Client: The target is a cupin domain-containing protein from Haloferacaceae.

Target sequence: MFGETAREGRTQGRTVMPEISSLGELESEPHAEVFETPRPRTVRLALDADERVPPHTHPGQDIVLHLVEGRVELTLDDETFELRPGELARFGGDCEISPRAVEPSTAVVVFAPADDD

Starting binder: MSLLERLAEFFLKKLKESGGSLDSFQAYDIVYKFFKDNLSEDEQKELKKQFRNYFKKQGIEPKSDTELLYEIAMKFKENGKDEDFYKEILKN

Modelled complex:
């Protein structure tokens, strides 16, 4: 165990131990849990050309979708937005959500509990 | 027990084990595992055909088996506690 609590160039009792995952090594399809740790919930979604996840909601969640590769048309309720590689979209889970891959696409989806603001 | 009834029973059991709440990916995994682990290839084809016919009457034509299983999963996720839903599906 390295570190612990106090001070100066050293943290007393704390060593940060990240969980690191490679998208290319995830075996589950069409989606996979990216980490074993359940929070923040992080899912890799892979869709073939013309495939979509049908309209659905995630009540009580805020969502970030990061398009890593491909091209996705993201429909939120009755509006559609195009995402290109490297782009992120942040939206609430109370709307109906439906991503559709224009071409084979890979996205990372992160979920966070939403406040009732 | 029909294939549809077996899927419904399997899904309800998994829904209860999850504490009554599933997201879209968890629902898909339940449906996928039911097809893969509980059905022969002929049974899978039959049940997929039944659902494709059901969805077609609603104007929905999934582009692949993956999309079909997502459609099934969403129907069960949103309606799986509603007895009228099961009555409607069994009319196929």
């Amino acid at each position: 165990m390295f570190g612990e609590t106090a001070r100066e160039g050293r943290t007393q009792g704390r060593t940060v131990m990240p969980e690191i995952s490679s998208l290319g090594e995830l075996e589950s399809e069409p989606h996979a849990e990216v980490f074993e740790t359940p929070r923040p919930r992080t899912v890799r979604l892979a869709l073939d050309a013309d495939e979509r996840v049908p309209p659905h909601t995630h009540p009580g969640q805020d969502i970030v979708l990061h398009l890593v590769e491909g091209r996705v048309e993201l429909t939120l309720d009755d509006e559609t937005f195009e995402l290109r590689p490297g782009e992120l979209a942040r939206f609430g889970g109370d709307c109906e959500i439906s991503p559709r891959a224009v071409e084979p696409s890979t996205a990372v989806v992160v979920f966070a509990p939403a406040d009732d603001d | 027990m029909s294939l549809l009834e077996r899927l419904a029973e399997f899904f309800l059991k998994k829904l209860k084990e999850s504490g009554g709440s599933l997201d879209s990916f968890q629902a898909y995994d339940i449906v996928y595992k039911f097809f893969k682990d509980n059905l022969s290839e002929d049974e899978q084809k039959e049940l997929k055909k039944q659902f494709r016919n059901y969805f077609k009457k609603q104007g929905i034509e999934p582009k692949s088996d993956t999309e079909l299983l997502y459609e099934i999963a969403m129907k069960f996720k949103e309606n799986g506690k509603d007895e009228d839903f099961y009555k409607e599906i069994l009319k196929n």

Consultant: The structures and binding effects here are all computed rather than measured, so they may be mistaken.

Client: Tell me whether Asp29→Arg/Thr66→Tyr in the binder tends to improve or spoil binding.

Consultant: It is predicted to spoil it badly. Asp29, in helix 2, hydrogen-bonds to the target's His31, and Thr66, in helix 4, rests against the target's Pro30. The variant has no reliable pose. Reversed charge or added bulk could be responsible, and the starting design remains the incumbent.

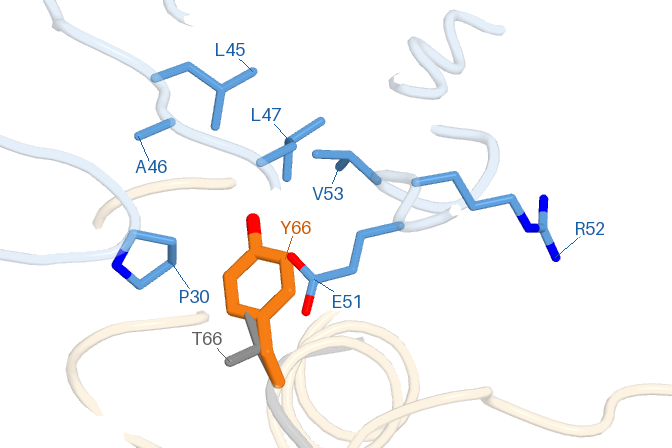
Thr66→Tyr is overlaid on the earlier pose near the target's Pro30, Leu47 and Glu51, with the old side chain gray, the new one orange and target residues blue. Here and below, any dashes link polar atoms that lie close in one sampled model; only those that persist from model to model count as bonds in the text.

Client: In the computational model, does Phe25→Ser/Tyr28→His tighten or loosen the complex?

Consultant: It loosens the modelled complex greatly. Both residues sit in helix 2. Phe25 lies against the target's His31, Val43 and Phe111, with a backbone hydrogen bond to His31, while Tyr28 covers the target's Pro30 and His31. Smaller, more polar replacements probably bury that surface poorly, though no dependable pose emerges to show it.

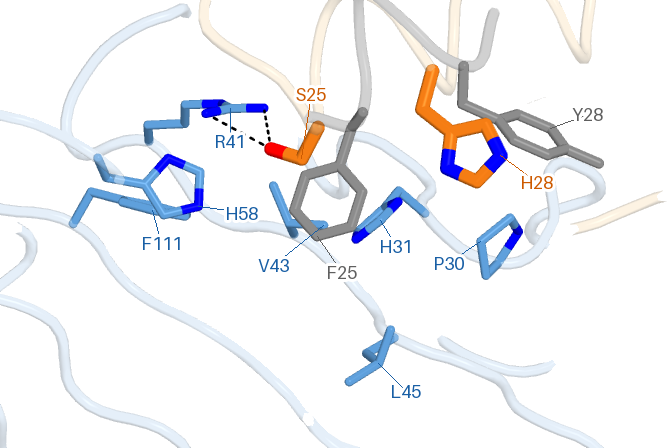
Phe25→Ser/Tyr28→His is shown with the target's Pro30, His31, Val43 and Phe111.

Client: Does Thr66→Ser/Glu78→Arg help or hurt?

Consultant: It is predicted to hurt. Serine lacks a methyl group that may help Thr66 fit against the target's Pro30. Glu78, also in helix 4, has no lasting target contact, but its charge is reversed. With the variant's placement uncertain, I cannot separate the two effects.

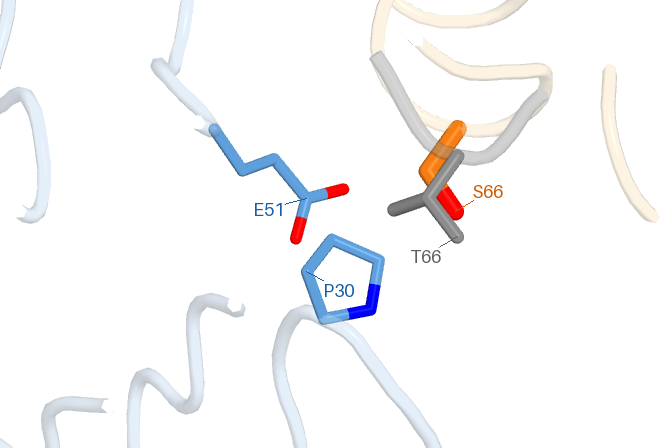
Thr66→Ser is shown beside the target's Pro30 and Glu51.

Client: Does Ser24→Ile/Glu71→Tyr tend to improve or spoil binding?

Consultant: It improves predicted binding greatly and becomes the incumbent. In helix 2, Ser24 touches only the target's His56, whereas isoleucine also reaches Val53. In helix 4, Tyr71 keeps the contact with the target's Pro54 but gives up glutamate's salt bridge to Arg52. Binder Phe25 also leaves the target's Phe111, and binder Lys77 loses a hydrogen bond to the backbone of the target's Thr57. Better nonpolar burial plausibly outweighs these losses, though neither edit can claim the gain alone.

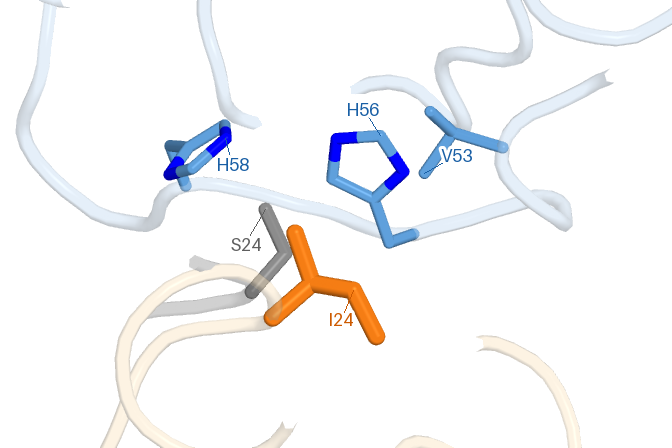
Ser24→Ile is shown with the target's Val53, His56 and His58.

Client: In the model, does Phe55→Leu/Phe76→Leu tighten or loosen the complex?

Consultant: It tightens the modelled complex, and both edits join the incumbent. Position 55 in helix 3 and position 76 in helix 4 make no persistent target contact before or after, and binder Met74 slips off the target's His56. The contacts do not explain this gain; the binder's own packing may be involved.

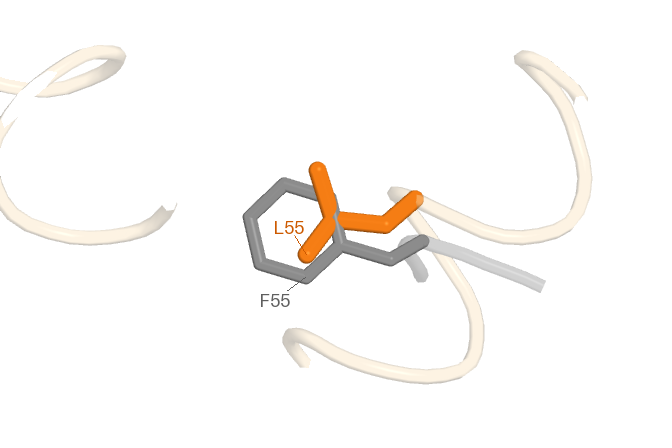
Phe55→Leu is shown, with no target residue near enough to draw.

Client: Does Ile24→Leu/Thr66→Leu help or hurt?

Consultant: It hurts the prediction badly. Leu24 keeps the target's His56 but loses Val53, while Leu66 meets the target's Pro30 and Glu51 as threonine does. Binder Tyr71 gains a hydrogen bond to the target's Arg52, but binder Glu67 stops resting against that arginine. Both edits move a branch away from the backbone, so shape may matter here beyond hydrophobicity.

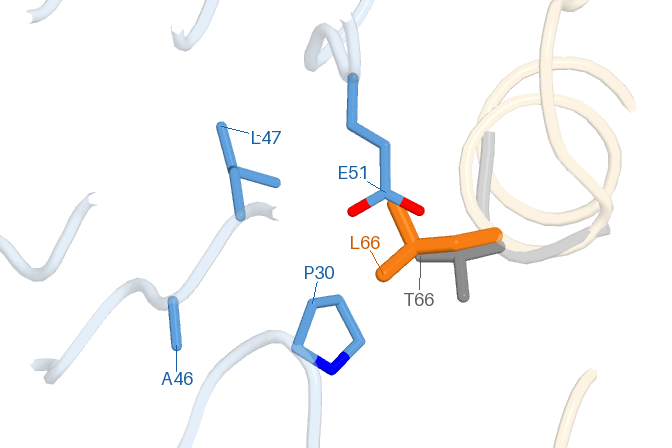
Thr66→Leu is shown with the target's Pro30, Leu47 and Glu51.

Client: Tell me whether Ile24→His/Met74→Glu tends to improve or spoil binding.

Consultant: It is expected to spoil it severely. His24 keeps the target's Val53 and His56, adds His58, and hydrogen-bonds to both histidines. In helix 4, Glu74 loses methionine's contact with the target's Pro54 and only grazes Pro55 and His56. The new hydrogen bonds may not repay the cost of taking polar groups out of water, or the loss at Pro54 may dominate.

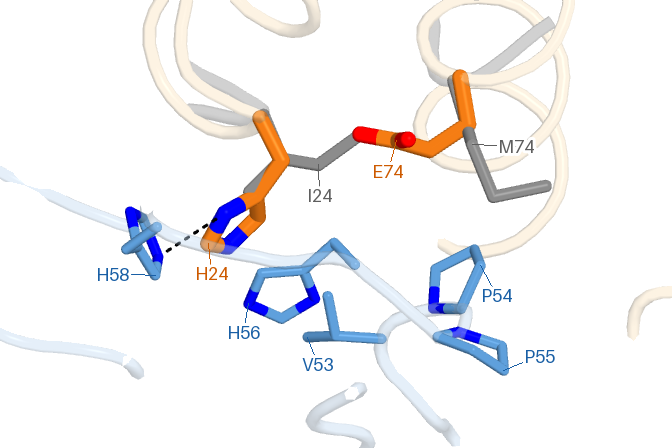
Ile24→His/Met74→Glu is shown with the target's Val53, Pro54, His56 and His58.

Client: In the model, does Phe25→Gly/Glu67→Arg tighten or loosen the complex?

Consultant: It loosens the modelled complex sharply, leaving no trustworthy pose. Glycine removes the ring that now lies against the target's His31, Val43 and His58, and may destabilize helix 2. Glu67, in helix 4, leans on the target's Arg52 and hydrogen-bonds to its backbone, so arginine there could bring like charges together.

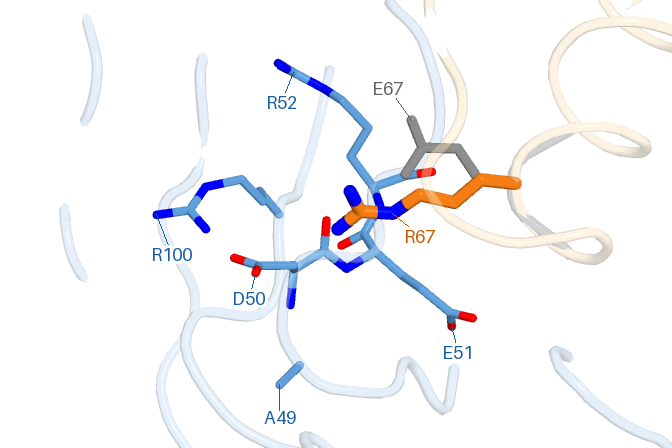
Glu67→Arg is overlaid on the earlier pose near the target's Asp50, Glu51 and Arg52.

Client: Does Tyr70→Pro/Met74→Tyr help or hurt?

Consultant: It is predicted to hurt a great deal. From helix 4, Tyr70 spans the target's Pro30, His31, Val53 and Pro54 and hydrogen-bonds to His31. Pro70 retains only the prolines and may distort the helix. Tyr74 leaves the target's Pro54 and just brushes Pro55. Helix 2 finds some new contacts, but binder Ile24 loses the target's Val53, and binder Phe25 loses its backbone bond to the target's His31.

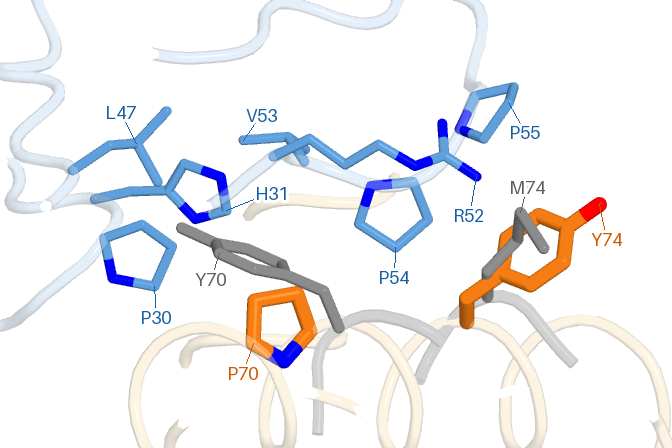
Tyr70→Pro/Met74→Tyr is shown with the target's Pro30, His31, Val53, Pro54 and Pro55.

Client: Does Phe25→Asp/Glu67→Val tend to improve or spoil binding?

Consultant: It spoils predicted binding badly, and the variant cannot be placed with confidence. Aspartate would put a charge where the ring meets the target's nonpolar Val43. Valine's side chain cannot reproduce Glu67's hydrogen bond to the backbone of the target's Arg52. Either change could be costly.

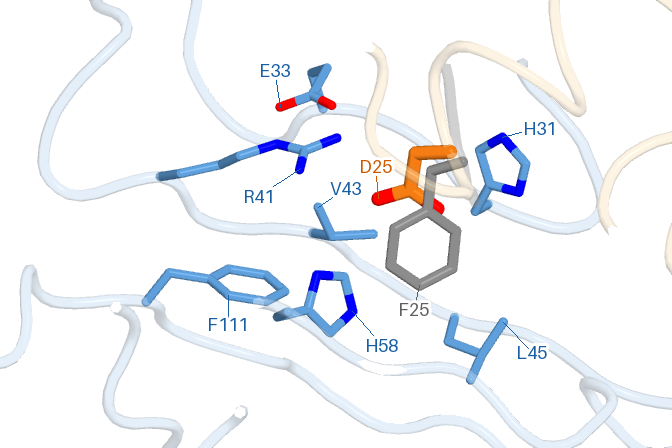
Phe25→Asp is overlaid on the earlier pose near the target's His31, Val43 and His58.

Client: In the model, does Asp23→Leu/Glu67→Phe tighten or loosen the complex?

Consultant: It loosens the modelled complex greatly. Asp23, in the loop before helix 2, forms a salt bridge with the target's Arg41 and touches His58. Leucine touches both, plus Phe111, but cannot pair charges. Phe67 spreads over the target's Pro30, Leu47, Glu51 and Arg52 without glutamate's hydrogen bond, and binder Ile24 loses the target's Val53. Extra nonpolar contact seems a poor exchange for acids beside the target's arginines.

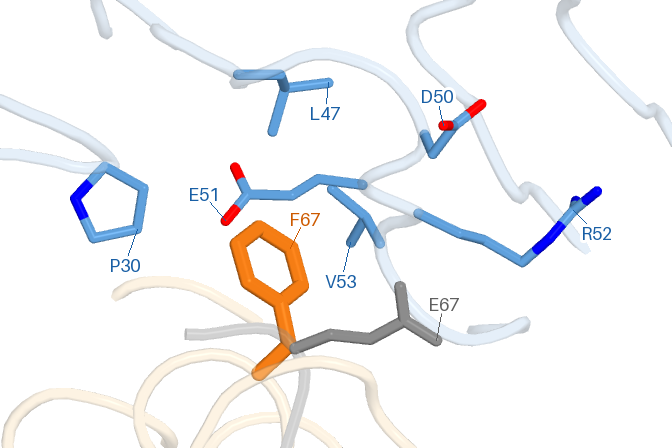
Glu67→Phe is shown with the target's Pro30, Leu47, Glu51 and Arg52.

Client: Does Tyr71→Phe/Met74→Ala help or hurt?

Consultant: It is predicted to help, and this becomes the incumbent. Phe71 keeps the target's Pro54 and adds Arg52, while Ala74 still reaches Pro54 despite its size. Binder Glu67 exchanges its hydrogen bond to the backbone of the target's Arg52 for a salt bridge with that residue, and also touches Glu51. Dropping the hydroxyl and trimming the methionine may together let helix 4 settle more snugly.

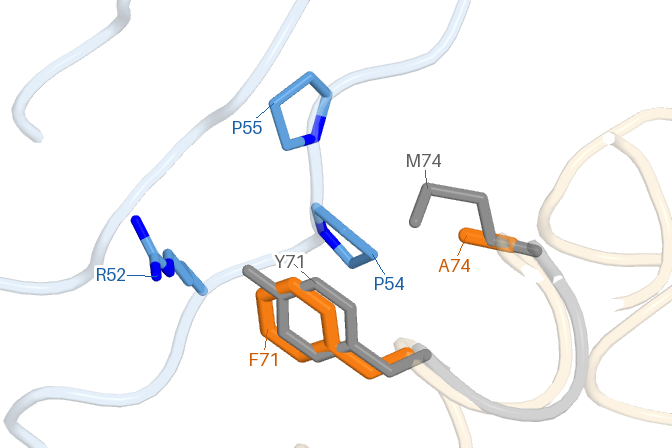
Tyr71→Phe/Met74→Ala is shown with the target's Arg52, Pro54 and Pro55.

Client: Tell me whether Ile24→Gln/Phe25→Val tends to improve or spoil binding.

Consultant: It is expected to spoil it severely, and no convincing pose remains. Glutamine puts a polar amide where isoleucine meets the target's Val53 and His56. Valine is nonpolar, but probably too short to span the target's His31, Val43 and His58 as phenylalanine does.

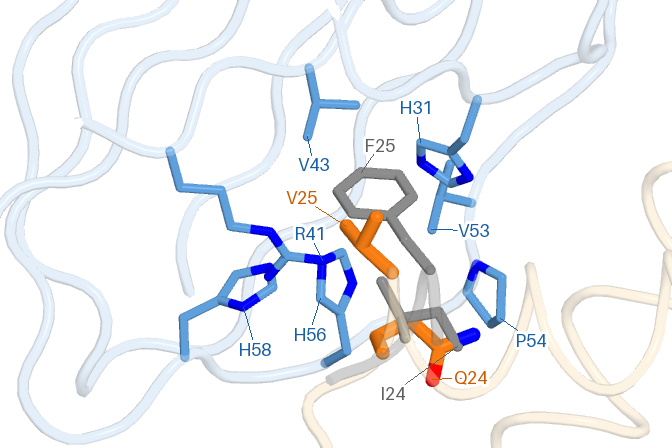
Ile24→Gln/Phe25→Val is shown with the target's His31, Val43, Val53, His56 and His58.

Client: In the model, does Phe25→Gln/Ala74→Asn tighten or loosen the complex?

Consultant: It loosens the modelled complex greatly, and the binder shifts. Gln25 keeps the target's His31 and His58 but loses Val43 and the backbone hydrogen bond, while Asn74 leaves the target's Pro54. The shift creates a few contacts, but also pulls binder Ile24 off the target's Val53 and brings binder Asp29 near the target's like-charged Glu33. Amides appear to be poor substitutes at one or both of these nonpolar spots.

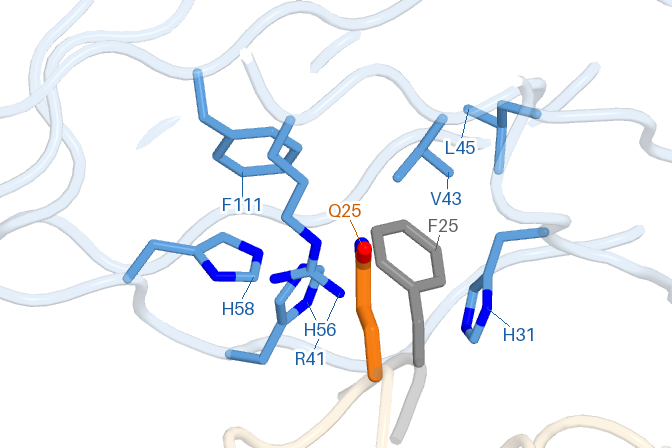
Phe25→Gln is shown with the target's His31, Val43 and His58.

Client: Does Asp29→Leu/Tyr70→Thr help or hurt?

Consultant: It hurts the prediction badly, and the pose becomes unreliable. Both original side chains hydrogen-bond to the target's His31. Leucine cannot do so, and threonine is probably too short either to reach it or to cover the surface from the target's Pro30 to Pro54.

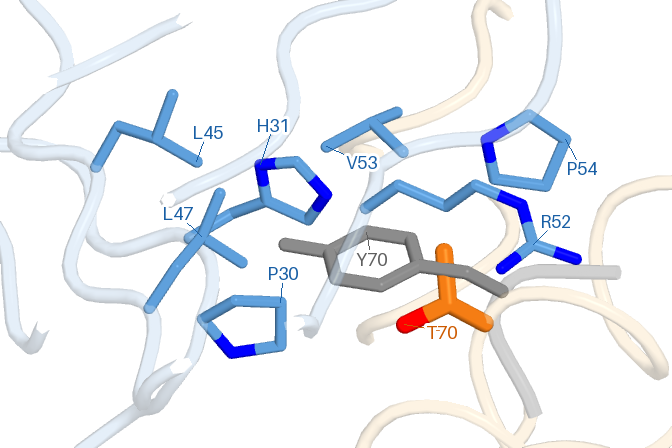
Tyr70→Thr is shown with the target's Pro30, His31, Val53 and Pro54.

Client: Does Phe25→Met/Phe71→Tyr tend to improve or spoil binding?

Consultant: It spoils predicted binding, though not severely. Met25 preserves the backbone hydrogen bond and the contacts with the target's His31 and Val43, trading His58 for Phe111. Tyr71 keeps the target's Pro54 but loses Arg52. This is the mildest setback among the Phe25 replacements, which suggests that a long nonpolar chain partly mimics the ring, although the accompanying edits differ.

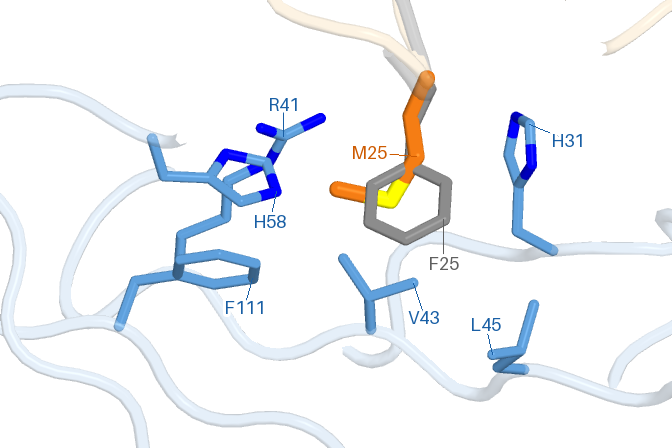
Phe25→Met is shown with the target's His31, Val43, His58 and Phe111.

Client: In the model, does Tyr28→Leu/Ala74→Gly tighten or loosen the complex?

Consultant: It loosens the modelled complex. Leu28 still touches the target's Pro30 and His31, but Gly74 has no methyl group to reach the target's Pro54 and may weaken helix 4. Binder Phe25 picks up the target's Phe111, while binder Tyr70 no longer lies against the target's His31. The smaller residues may leave the fit less complete.

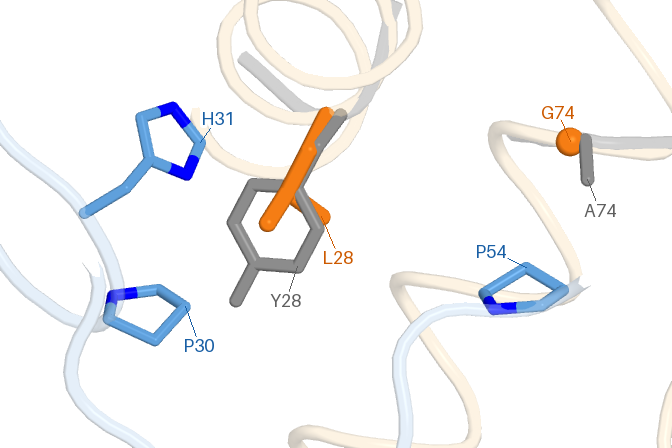
Tyr28→Leu/Ala74→Gly is shown with the target's Pro30, His31 and Pro54.

Client: Which design comes out best overall?

Consultant: The incumbent, carrying Ser24→Ile/Phe55→Leu/Glu71→Phe/Met74→Ala/Phe76→Leu. It is predicted to bind far better than the start, and its interface is modelled with confidence.

Final binder: MSLLERLAEFFLKKLKESGGSLDIFQAYDIVYKFFKDNLSEDEQKELKKQFRNYLKKQGIEPKSDTELLYFIAAKLKENGKDEDFYKEILKN

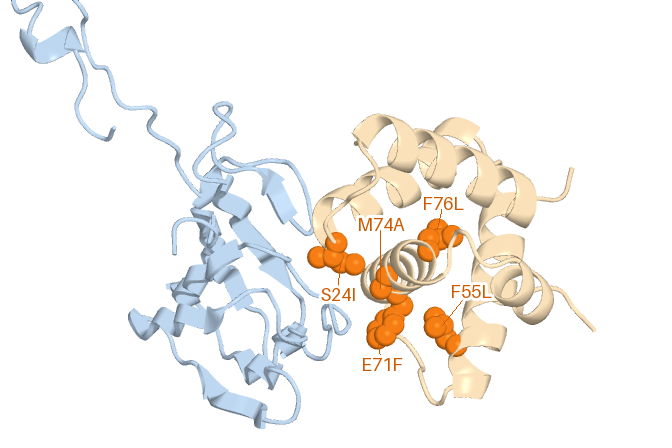
The final complex shows the target in pale blue, the binder in pale orange and the side chains that differ from the start as orange spheres.

Client: What does this target want from a binder?

Consultant: The predictions favor well-fitted nonpolar side chains on helices 2 and 4, though paired edits leave each single preference an inference. The binder's Phe25 and Tyr70 supply large rings around the target's His31, supported by binder Tyr28. Position 24 suits isoleucine against the target's Val53 and His56. The target's Pro54 is best met by phenylalanine at 71 and a small alanine at 74, and its Pro30 by threonine at 66.

Around that core, the predictions favor keeping the binder's acids: Asp23 for the target's Arg41, Asp29 for its His31 and Glu67 for its Arg52. They argue against removing those acids, shrinking the rings at 25, 28 and 70, adding bulk at 66, putting polar side chains at 24, 25 or 74, and placing glycine or proline in the contact helices.